Engineer: What is the target, and what are we starting from?

Analyst: The target is a PIN domain-containing ribonuclease from Candidatus Bathyarchaeota archaeon, possibly one domain of the full protein. PIN domains are typically nucleases built around a cluster of acidic residues.

Target sequence: MSKKILVLDSSAFIAGFDLINIQAYSPPLVIEELPKEGPIALRVKALQETKKLNIKKPSENSEKKVYEVSVKIGDKNVLSKADLQLLALAFELKTEGFEPIILTDDYAIQNVAYFLQLNFSSIATFGISKPLKWVIYCPACFKKYDVNKTVCDTCGTKLKRKAEKTNFS

The binder is an 85-residue helical minibinder.

Starting binder sequence: QQQEKELTEEIIIRLMKKMRKLLYLMQQALDSDDDDEEFEKLVEEFRKILGKMRKLVKKIGSKFYEREFQRFSRTFDFIVEIRKQ

Backbone model:
Amino acid sequence: MSKKILVLDSSAFIAGFDLINIQAYSPPLVIEELPKEGPIALRVKALQETKKLNIKKPSENSEKKVYEVSVKIGDKNVLSKADLQLLALAFELKTEGFEPIILTDDYAIQNVAYFLQLNFSSIATFGISKPLKWVIYCPACFKKYDVNKTVCDTCGTKLKRKAEKTNFS
Amino acid sequence: QQQEKELTEEIIIRLMKKMRKLLYLMQQALDSDDDDEEFEKLVEEFRKILGKMRKLVKKIGSKFYEREFQRFSRTFDFIVEIRKQ
């Protein structure tokens, strides 16, 4: 049985979607980045009071793994500490047997999620379409790659990246 | 001053929700490989709002809204780049 859950970046709290029949998680640093008063603060309070939002800090091991991936692919300078904590939380929840979906429109978060084999959904499309993942493919021979490569192993054509809907049931 | 800041924040949030809807429509156009003319209308509307947003975000002086503004801008640039493929 899959345990689909949402992992919310700070942008998700601007959106007006409802968490119907699904649990959401955010790490403490994401919550700390939000305004302390006003409509976003009221929404966070409401989600906590209805037990739809869980604030959880990821382990140091999960944070170390995400940091190492972000350095390796050159994204660490674009991501905040809160972004890294968000990715670490999603990574940890996946290793615990959940099926996390990161709600974010942030390309840099999505890029690291791709290399961590984490699913994400655009906040703009949440509830309408299936979760997305990035796929690297050869436009000449249509081979797909799970890793960040620049040229096709078969024909030498420069590889392209595109977003695809997952077969995530 | 406090009322002006609250009004500015309400406008920022309303425009961010609209920007998010426009990104949704642009993404939908990518998935279906649809009409270039309709996509370009969405792009133009997004750019107009982006210009307004830049002024409002500077006015409010919030690190949170500045970061969110940059995220919308990067997502938009990415979608436009994909379309050029």
């Amino acid at each position: 049985m899959s345990k689909k859950i949402l992992v919310l970046d700070s942008s998700a709290f601007i959106a007006g979607f409802d968490l119907i029949n699904i649990q959401a998680y955010s790490p403490p640093l994401v919550i700390e980045e939000l305004p302390k008063e006003g409509p976003i603060a009221l929404r966070v309070k409401a989600l906590q009071e209805t037990k739809k939002l869980n604030i959880k800090k990821p382990s140091e091991n999960s944070e170390k793994k995400v940091y190492e991936v972000s350095v390796k692919i050159g994204d660490k300078n674009v991501l905040s500490k809160a972004d890294l904590q968000l990715l670490a939380l999603a990574f940890e929840l996946k290793t615990e047997g959940f099926e996390p979906i990161i709600l974010t429109d942030d390309y840099a978060i999505q890029n690291v999620a791709y290399f961590l084999q984490l699913n994400f959904s655009s906040i703009a499309t949440f509830g309408i379409s299936k979760p997305l993942k990035w796929v690297i493919y050869c436009p000449a021979c249509f081979k797909k790659y799970d890793v960040n490569k620049t040229v096709c192993d078969t024909c030498g054509t420069k590889l392209k990246r595109k977003a695809e809907k997952t077969n995530f049931s | 001053q406090q009322q002006e800041k609250e009004l500015t924040e309400e406008i920022i949030i309303r425009l961010m929700k609209k920007m998010r809807k426009l990104l949704y429509l642009m993404q939908q156009a990518l998935d279906s490989d649809d009409d270039d003319e309709e996509f370009e209308k969405l792009v133009e509307e997004f750019r107009k709002i982006l210009g307004k947003m830049r002024k409002l975000v500077k006015k409010i002086g919030s690190k949170f809204y500045e970061r969110e503004f940059q995220r919308f801008s990067r997502t938009f640039d990415f979608i436009v780049e994909i379309r050029k493929q």

Engineer: How does the starting design sit on the target?

Analyst: It uses two faces, one on its first helix and one on its third. On the first helix, the binder's Met16 and Lys17 pack on the target's Ile14, Arg20 pairs with the target's Asp105, and Tyr24 rests on Ala124 and Thr125. On the third helix, the binder's Phe64 and Tyr65 cover a greasy patch that includes the target's Pro35 and Ile40. Further along, Arg67 pairs with the target's Glu33, Glu68 hydrogen-bonds to Ser10 and Ser11, and Arg71 reaches the acidic residues Asp9, Asp83 and Asp106. Arg74 also pairs with Asp106, and Phe78 packs on Tyr107.

Engineer: How far can these comparisons be trusted?

Analyst: The structures are computed, and so is every outcome: each is a structure prediction model's judgement of the interface, with no experiment behind it.

Engineer: The first variant carries two mutations, Leu30Ile on the first helix and Phe64Val on the third. What do they do?

Analyst: The pair comes out ahead in the prediction and becomes the template. Residue 30 has no steady target contact before or after. At 64, the large phenylalanine touched the target's Ser-free greasy patch of Ile14, Leu34, Pro35 and Ile40, plus Glu33, while the smaller valine keeps only Pro35. The whole pose shifts, and Arg74 now pairs with Asp83. Perhaps the smaller side chain lets the helices settle differently, but the two mutations are not separated.

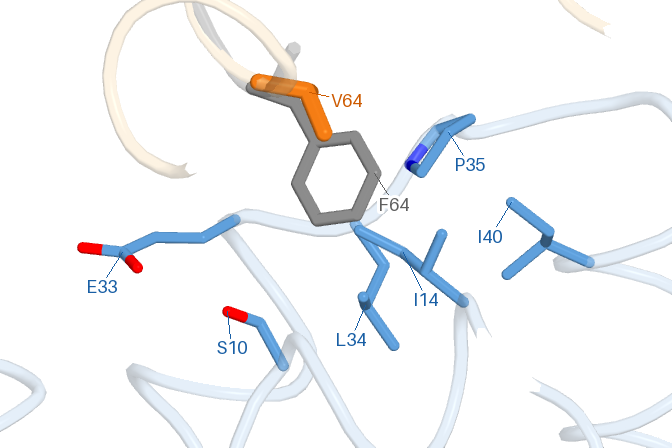
Close-up of Phe64Val near the target's Ile14, Glu33, Leu34, Pro35 and Ile40, with the old side chain in gray, the new one in orange and the target's residues in blue. Here and below, any dashes link polar atoms that lie close in one sampled model; the text counts only contacts that most of the models share.

Engineer: On that template, consider Phe78Met, near the far end of the third helix. Phe78 now packs on the target's Tyr107 and Trp134.

Analyst: Predicted binding is reduced. Met78 still packs on Tyr107 and picks up Ala108, but it loses Trp134. A likely reason is that methionine, having no ring, gives up aromatic contact with that tryptophan. The template stays as it was.

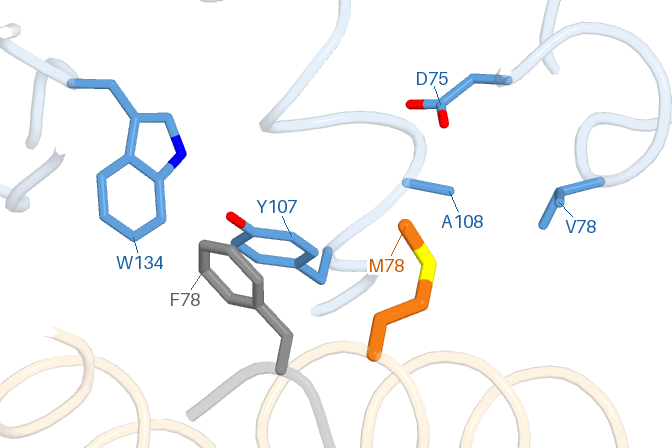
Close-up of Phe78Met with the target's Tyr107, Ala108 and Trp134.

Engineer: The next variant changes the same position differently, Phe78Leu, and adds Val64Gly.

Analyst: This one ranks far worse, and the template is kept. The model does not settle on a pose it can trust, so there are no new contacts to read. Glycine has no side chain to pack on the target's Pro35 and tends to loosen a helix, which may contribute. Still, nothing here separates its effect from that of Phe78Leu.

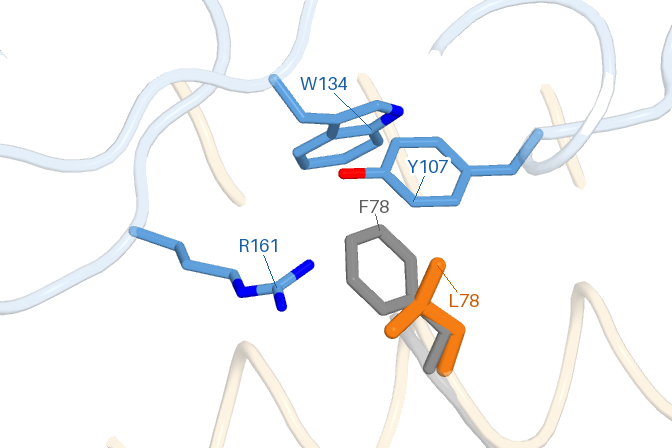
Close-up of Phe78Leu with the target's Tyr107, Trp134 and Arg161.

Engineer: What about Arg67Trp on the third helix? In the template, Arg67 only grazes the target's Ser80.

Analyst: It comes out behind in the prediction, so the template does not change. Trp67 gains a real contact, packing on the target's Glu33, and Val64 joins it there. More contact is not better contact, though: a bulky, neutral ring is probably a poor partner for a charged glutamate.

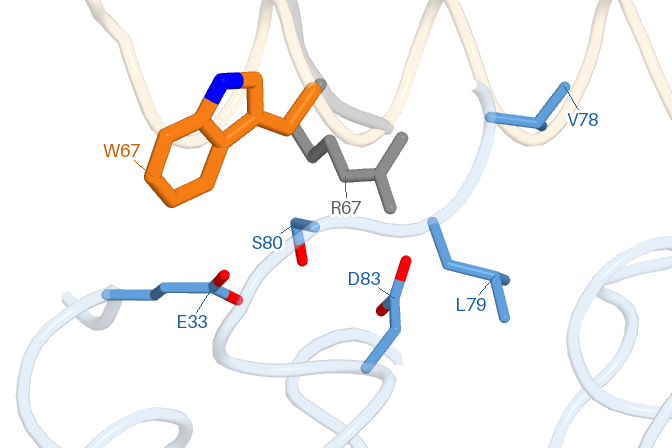
Close-up of Arg67Trp with the target's Glu33 and Ser80.

Engineer: Now the first helix, with Arg20Ser. Arg20 has a salt bridge to the target's Asp105 and packs on Ala15 and Ile123, so this removes a charge pair.

Analyst: Even so, it is a predicted gain, and this variant is the new template. Ser20 hydrogen-bonds to Asp105 and Ser122 and to the backbone of Ala124, and it packs on Ala124. A small polar side chain probably fits this loop more closely than a long arginine does. Nearby, Lys17 now packs on Ala15, and Phe78 reaches Arg161.

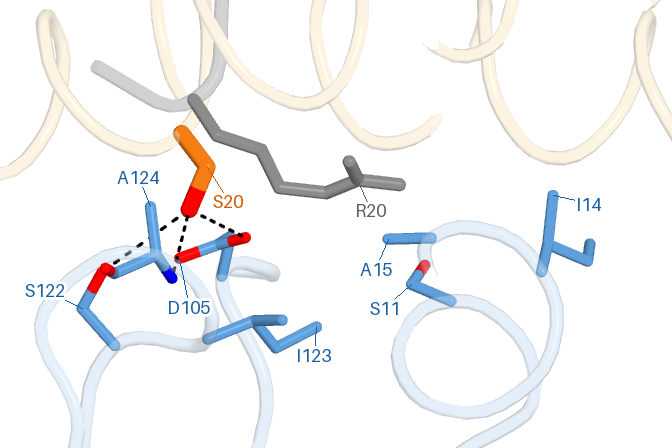
Close-up of Arg20Ser with the target's Asp105, Ser122, Ile123 and Ala124.

Engineer: The next variant combines Lys17Leu and Gln27Leu on the first helix with Phe78Met on the third.

Analyst: Computed binding goes up, and the triple mutant becomes the template. Leu17 keeps the packing on the target's Ala15 but drops the lysine's hydrogen bond to that residue's backbone. Leu27 holds on to Trp134 and Ala163 and exchanges Leu132 for Phe120. Met78 keeps Tyr107 but loses Trp134 and Arg161. The likeliest help is greasy leucine against a largely greasy surface. The three are never tested apart here, and Phe78Met ranked worse alone on an earlier template, so its share is doubtful.

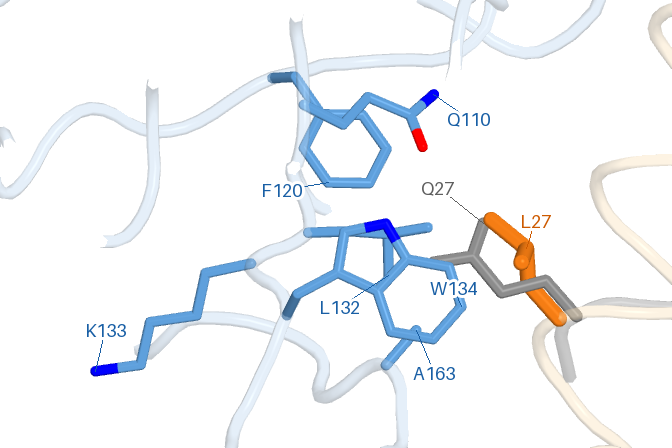
Close-up of Gln27Leu with the target's Phe120, Leu132, Trp134 and Ala163.

Engineer: With that template, take Ile82Asp, near the end of the third helix. Ile82 packs on the target's Tyr107, Trp134 and Arg161.

Analyst: Predicted binding is essentially unchanged, so the template stays. Asp82 gives up Trp134 but still packs on Tyr107, adds a hydrogen bond to it, and forms a salt bridge with Arg161. The new charge pair plausibly offsets the lost greasy contact.

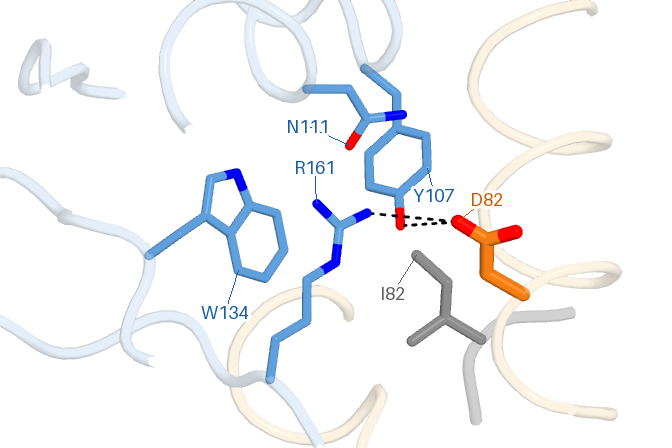
Close-up of Ile82Asp with the target's Tyr107, Trp134 and Arg161.

Engineer: And Ile13Glu, early in the first helix, where Ile13 packs on the target's Ala15?

Analyst: It ranks far worse, and the template is retained. The prediction gives no dependable pose, so the new side chain's contacts are unknown. The plain inference is that a charged glutamate is a poor replacement for isoleucine beside a small, nonpolar alanine.

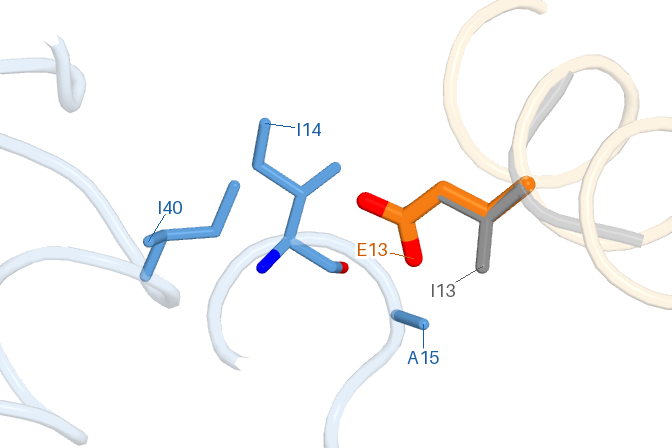
Close-up of Ile13Glu, with the variant laid onto the earlier design's pose, near the target's Ile14, Ala15 and Ile40.

Engineer: Three mutations on the third helix come next: Val64Tyr, Glu68Tyr and Ile82Trp.

Analyst: Together they are a predicted loss, and the template holds. Tyr64 looks busy: it hydrogen-bonds to the backbone of the target's Ser10 and packs on Ser10, Leu34 and Pro35. Trp82 touches the same three residues as Ile82 did. Tyr68, however, keeps only packing on Ser11, losing Glu68's hydrogen bonds to Ser10 and Ser11 and its contact with Ile14. Those lost polar contacts may matter, though the trio cannot be pulled apart from this result.

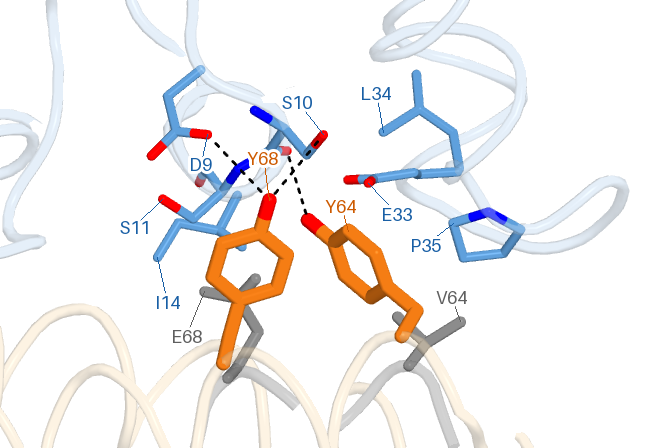
Close-up of Val64Tyr and Glu68Tyr with the target's Ser10, Ser11, Ile14, Leu34 and Pro35.

Engineer: Val64Tyr also appears with Glu10Leu, on the first helix. Glu10 has no steady contact with the target.

Analyst: That pair leaves computed binding about level, and the template is not replaced. Leu10 packs on the target's Pro39, and Tyr64 makes the same contacts as in the previous variant. Against that, Arg67 loses its packing on Glu33, and Glu68 loses Ser11 and Ile14. Gains and losses seem to balance.

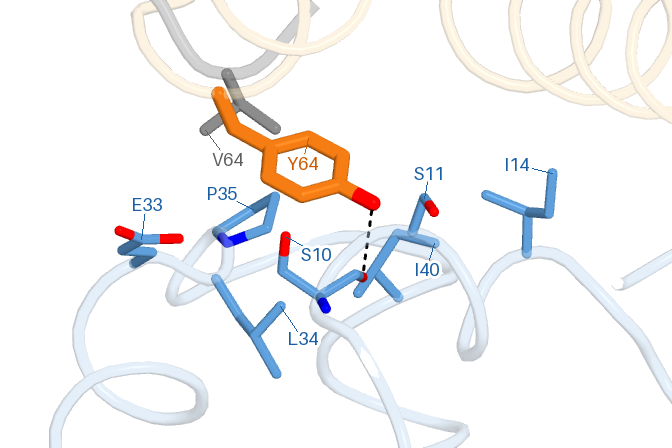
Close-up of Val64Tyr with the target's Ser10, Ser11, Ile14, Glu33, Leu34 and Pro35.

Engineer: What happens with Glu68Gln, which removes the charge but keeps nearly the same shape?

Analyst: No real change in the prediction, and the template stays. Gln68 keeps the hydrogen bond to the target's Ser10 and the packing on Ser11 and Ile14, losing only the hydrogen bond to Ser11. Since serines are neutral, the negative charge is probably not essential here.

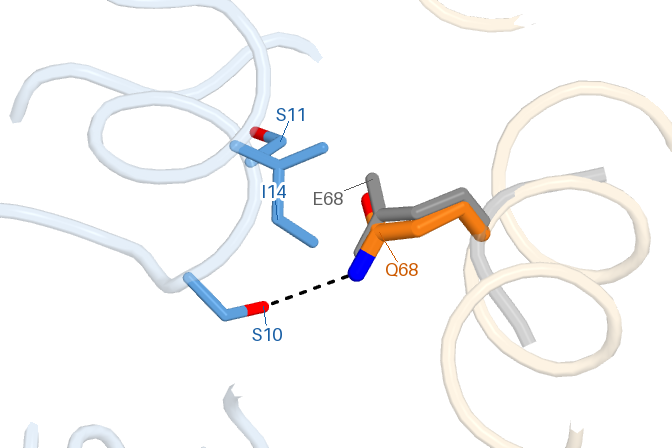
Close-up of Glu68Gln with the target's Ser10, Ser11 and Ile14.

Engineer: Leu23Ser, on the first helix? Leu23 makes only slight contact with the target's Asp105.

Analyst: It ranks worse, so the template is unchanged. Ser23 makes the same slight contact, and the contacts do not explain the drop. Some neighbors do shift: Tyr24 loses its hydrogen bond to Ser129, and Leu27 trades Ala163 for Leu132.

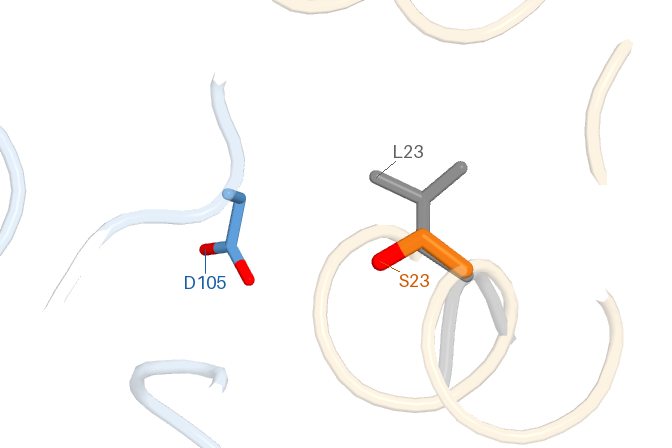
Close-up of Leu23Ser with the target's Asp105.

Engineer: Then Val64Tyr by itself?

Analyst: Predicted binding holds steady, and the template is kept. Tyr64 again hydrogen-bonds to the backbone of the target's Ser10 and packs on Ser10, Leu34 and Pro35, now with Ile40 too. Glu68 again loses Ser11 and Ile14, a plausible offset. This also suggests that the earlier triple's loss came mainly from Glu68Tyr, Ile82Trp or the combination.

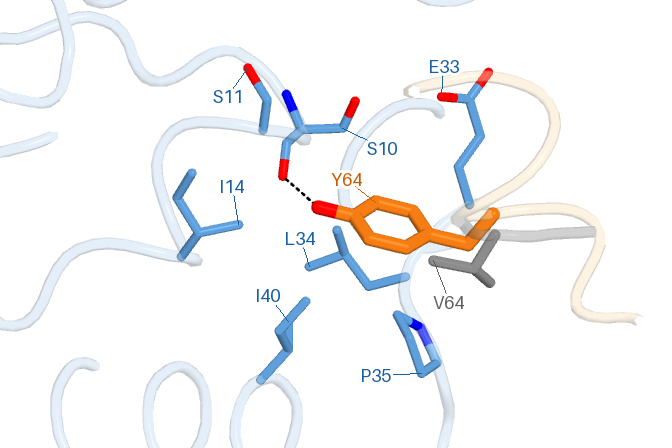
Close-up of Val64Tyr with the target's Ser10, Ile14, Leu34, Pro35 and Ile40.

Engineer: Tyr24His is next. Tyr24, on the first helix, packs on the target's Ser122, Thr125, Ser129 and Leu132, and hydrogen-bonds to Ser129.

Analyst: The variant comes out behind, and the template remains. His24 keeps the hydrogen bond to Ser129 and adds one to Thr125, but no longer packs on Ser129 or Leu132. The smaller, more polar ring probably covers this surface less well.

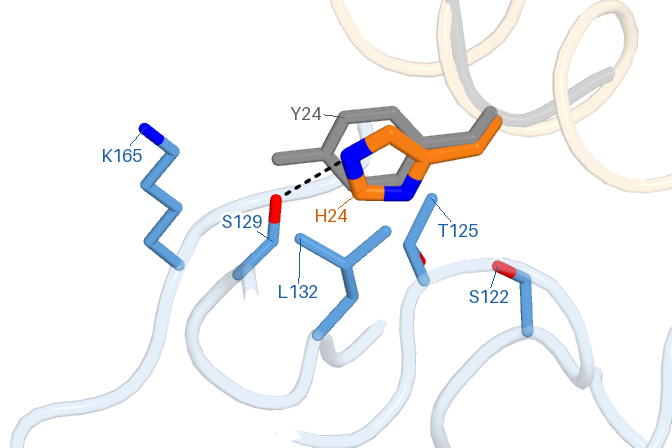
Close-up of Tyr24His with the target's Ser122, Thr125, Ser129 and Leu132.

Engineer: Does Tyr24His behave differently alongside Ile13Glu?

Analyst: The double mutant is also predicted to bind less well, and the template stands. Glu13 swaps the target's Ala15 for Ile14, again setting a charge against a greasy residue. His24 packs only on Ser122 and Thr125, this time with no hydrogen bond. Both mutations ranked worse alone, which fits.

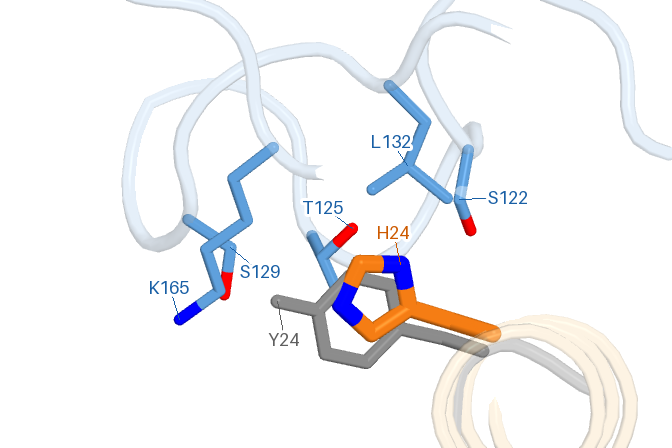
Close-up of Tyr24His with the target's Ser122, Thr125, Ser129 and Leu132.

Engineer: Ile13Glu also comes with Thr75Ser, on the third helix. Thr75 hydrogen-bonds to the target's Asp106 and to the backbone of Tyr107, and packs on Tyr107.

Analyst: A large predicted loss, and the template does not move. The pose shifts: Ser75 ends up packing on Ala124 with neither hydrogen bond, Glu13 lands on Pro35, and Tyr24 loses Ser129 and Leu132. Glutamate at 13 already ranked far worse alone, so how much Thr75Ser adds is unclear.

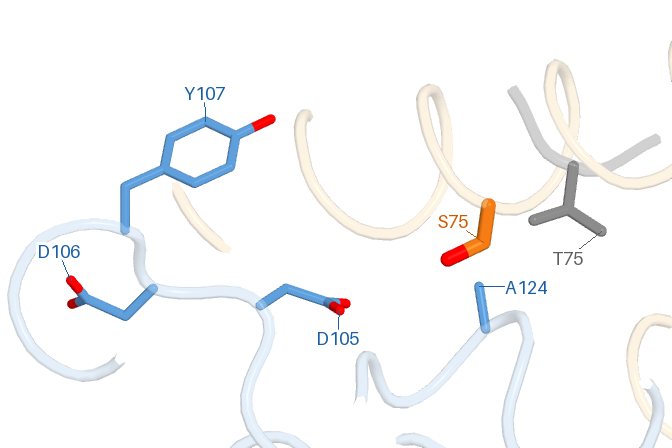
Close-up of Thr75Ser with the target's Asp106, Tyr107 and Ala124.

Engineer: Next, neighbors on the third helix: Tyr65Gln with Glu68Tyr. Tyr65 packs on the target's Ile14.

Analyst: This ranks far worse, leaving the template in place. Gln65 has no steady target contact. Tyr68 packs on Ser10, Ser11 and Ile14 but loses both of Glu68's hydrogen bonds. Replacing an aromatic ring with a polar side chain next to isoleucine is a plausible cause, though the two changes are not separated.

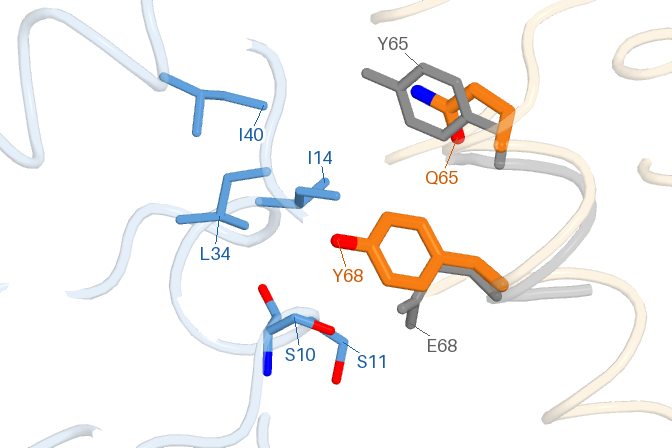
Close-up of Tyr65Gln and Glu68Tyr with the target's Ser10, Ser11 and Ile14.

Engineer: And lysine at both places, Tyr65Lys with Glu68Lys?

Analyst: Also far behind in the prediction, so the template carries through. No trustworthy pose emerges, so neither lysine's contacts can be read. A charged lysine is unlikely to replace tyrosine's packing on Ile14, but again the pair is not split.

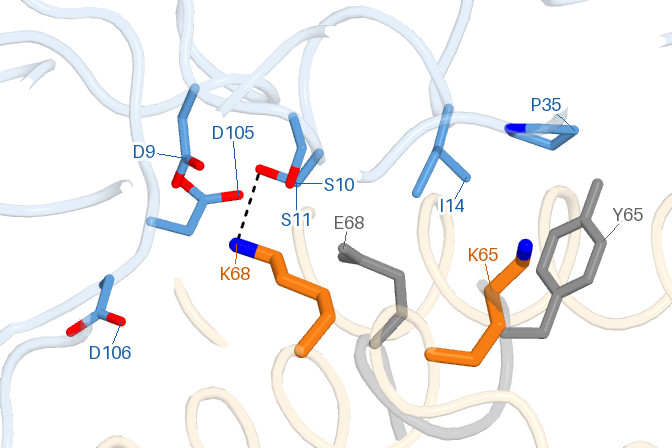
Close-up of Tyr65Lys and Glu68Lys with the target's Ser10, Ser11 and Ile14.

Engineer: That was the last variant. Which design stands at the end?

Analyst: The best is the one carrying Lys17Leu, Arg20Ser, Gln27Leu, Leu30Ile, Phe64Val and Phe78Met. It ranks far better than the starting design, with a confidently predicted interface.

Final binder sequence: QQQEKELTEEIIIRLMLKMSKLLYLMLQAIDSDDDDEEFEKLVEEFRKILGKMRKLVKKIGSKVYEREFQRFSRTFDMIVEIRKQ

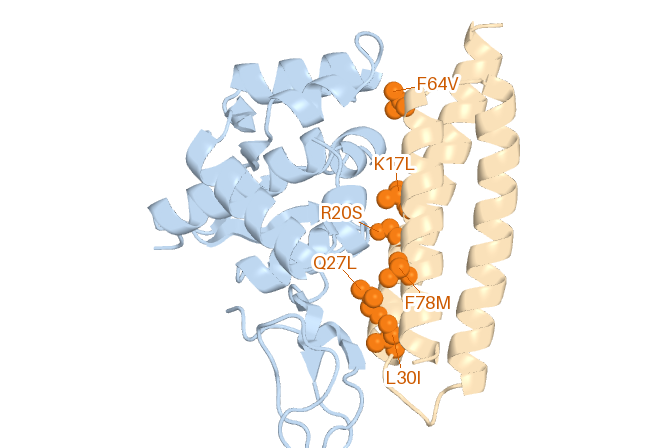
The whole final complex, with the target in pale blue, the binder in pale orange and the side chains that differ from the start as orange spheres.

Engineer: So what does this target want from a binder?

Analyst: On the first helix, the predictions favor greasy side chains facing the target's Ile14 and Ala15: isoleucine at 13, where glutamate loses every time, and probably leucine at 17. They favor a small polar serine at 20, beside Asp105 and Ser122, and tyrosine rather than histidine at 24. Leucine at 27 suits Phe120 and Trp134, although it arrived together with other changes. Leucine at 23 is worth keeping, for reasons the contacts do not show.

On the third helix, 64 accepts valine or tyrosine equally, while glycine appeared only in a failing pair. Tyrosine at 65 looks important, but it was only ever changed together with 68. At 68, glutamate and glutamine do equally well beside Ser10 and Ser11. Arginine is favored over tryptophan at 67, near Glu33. Arg71, untested, pairs with Asp9, and Thr75 bonds to Asp106 and Tyr107. At 78 the evidence on methionine is mixed, and 82 tolerates isoleucine or aspartate.

What the predictions advise against is a charge on the greasy patch, or bulk added only to gain contact.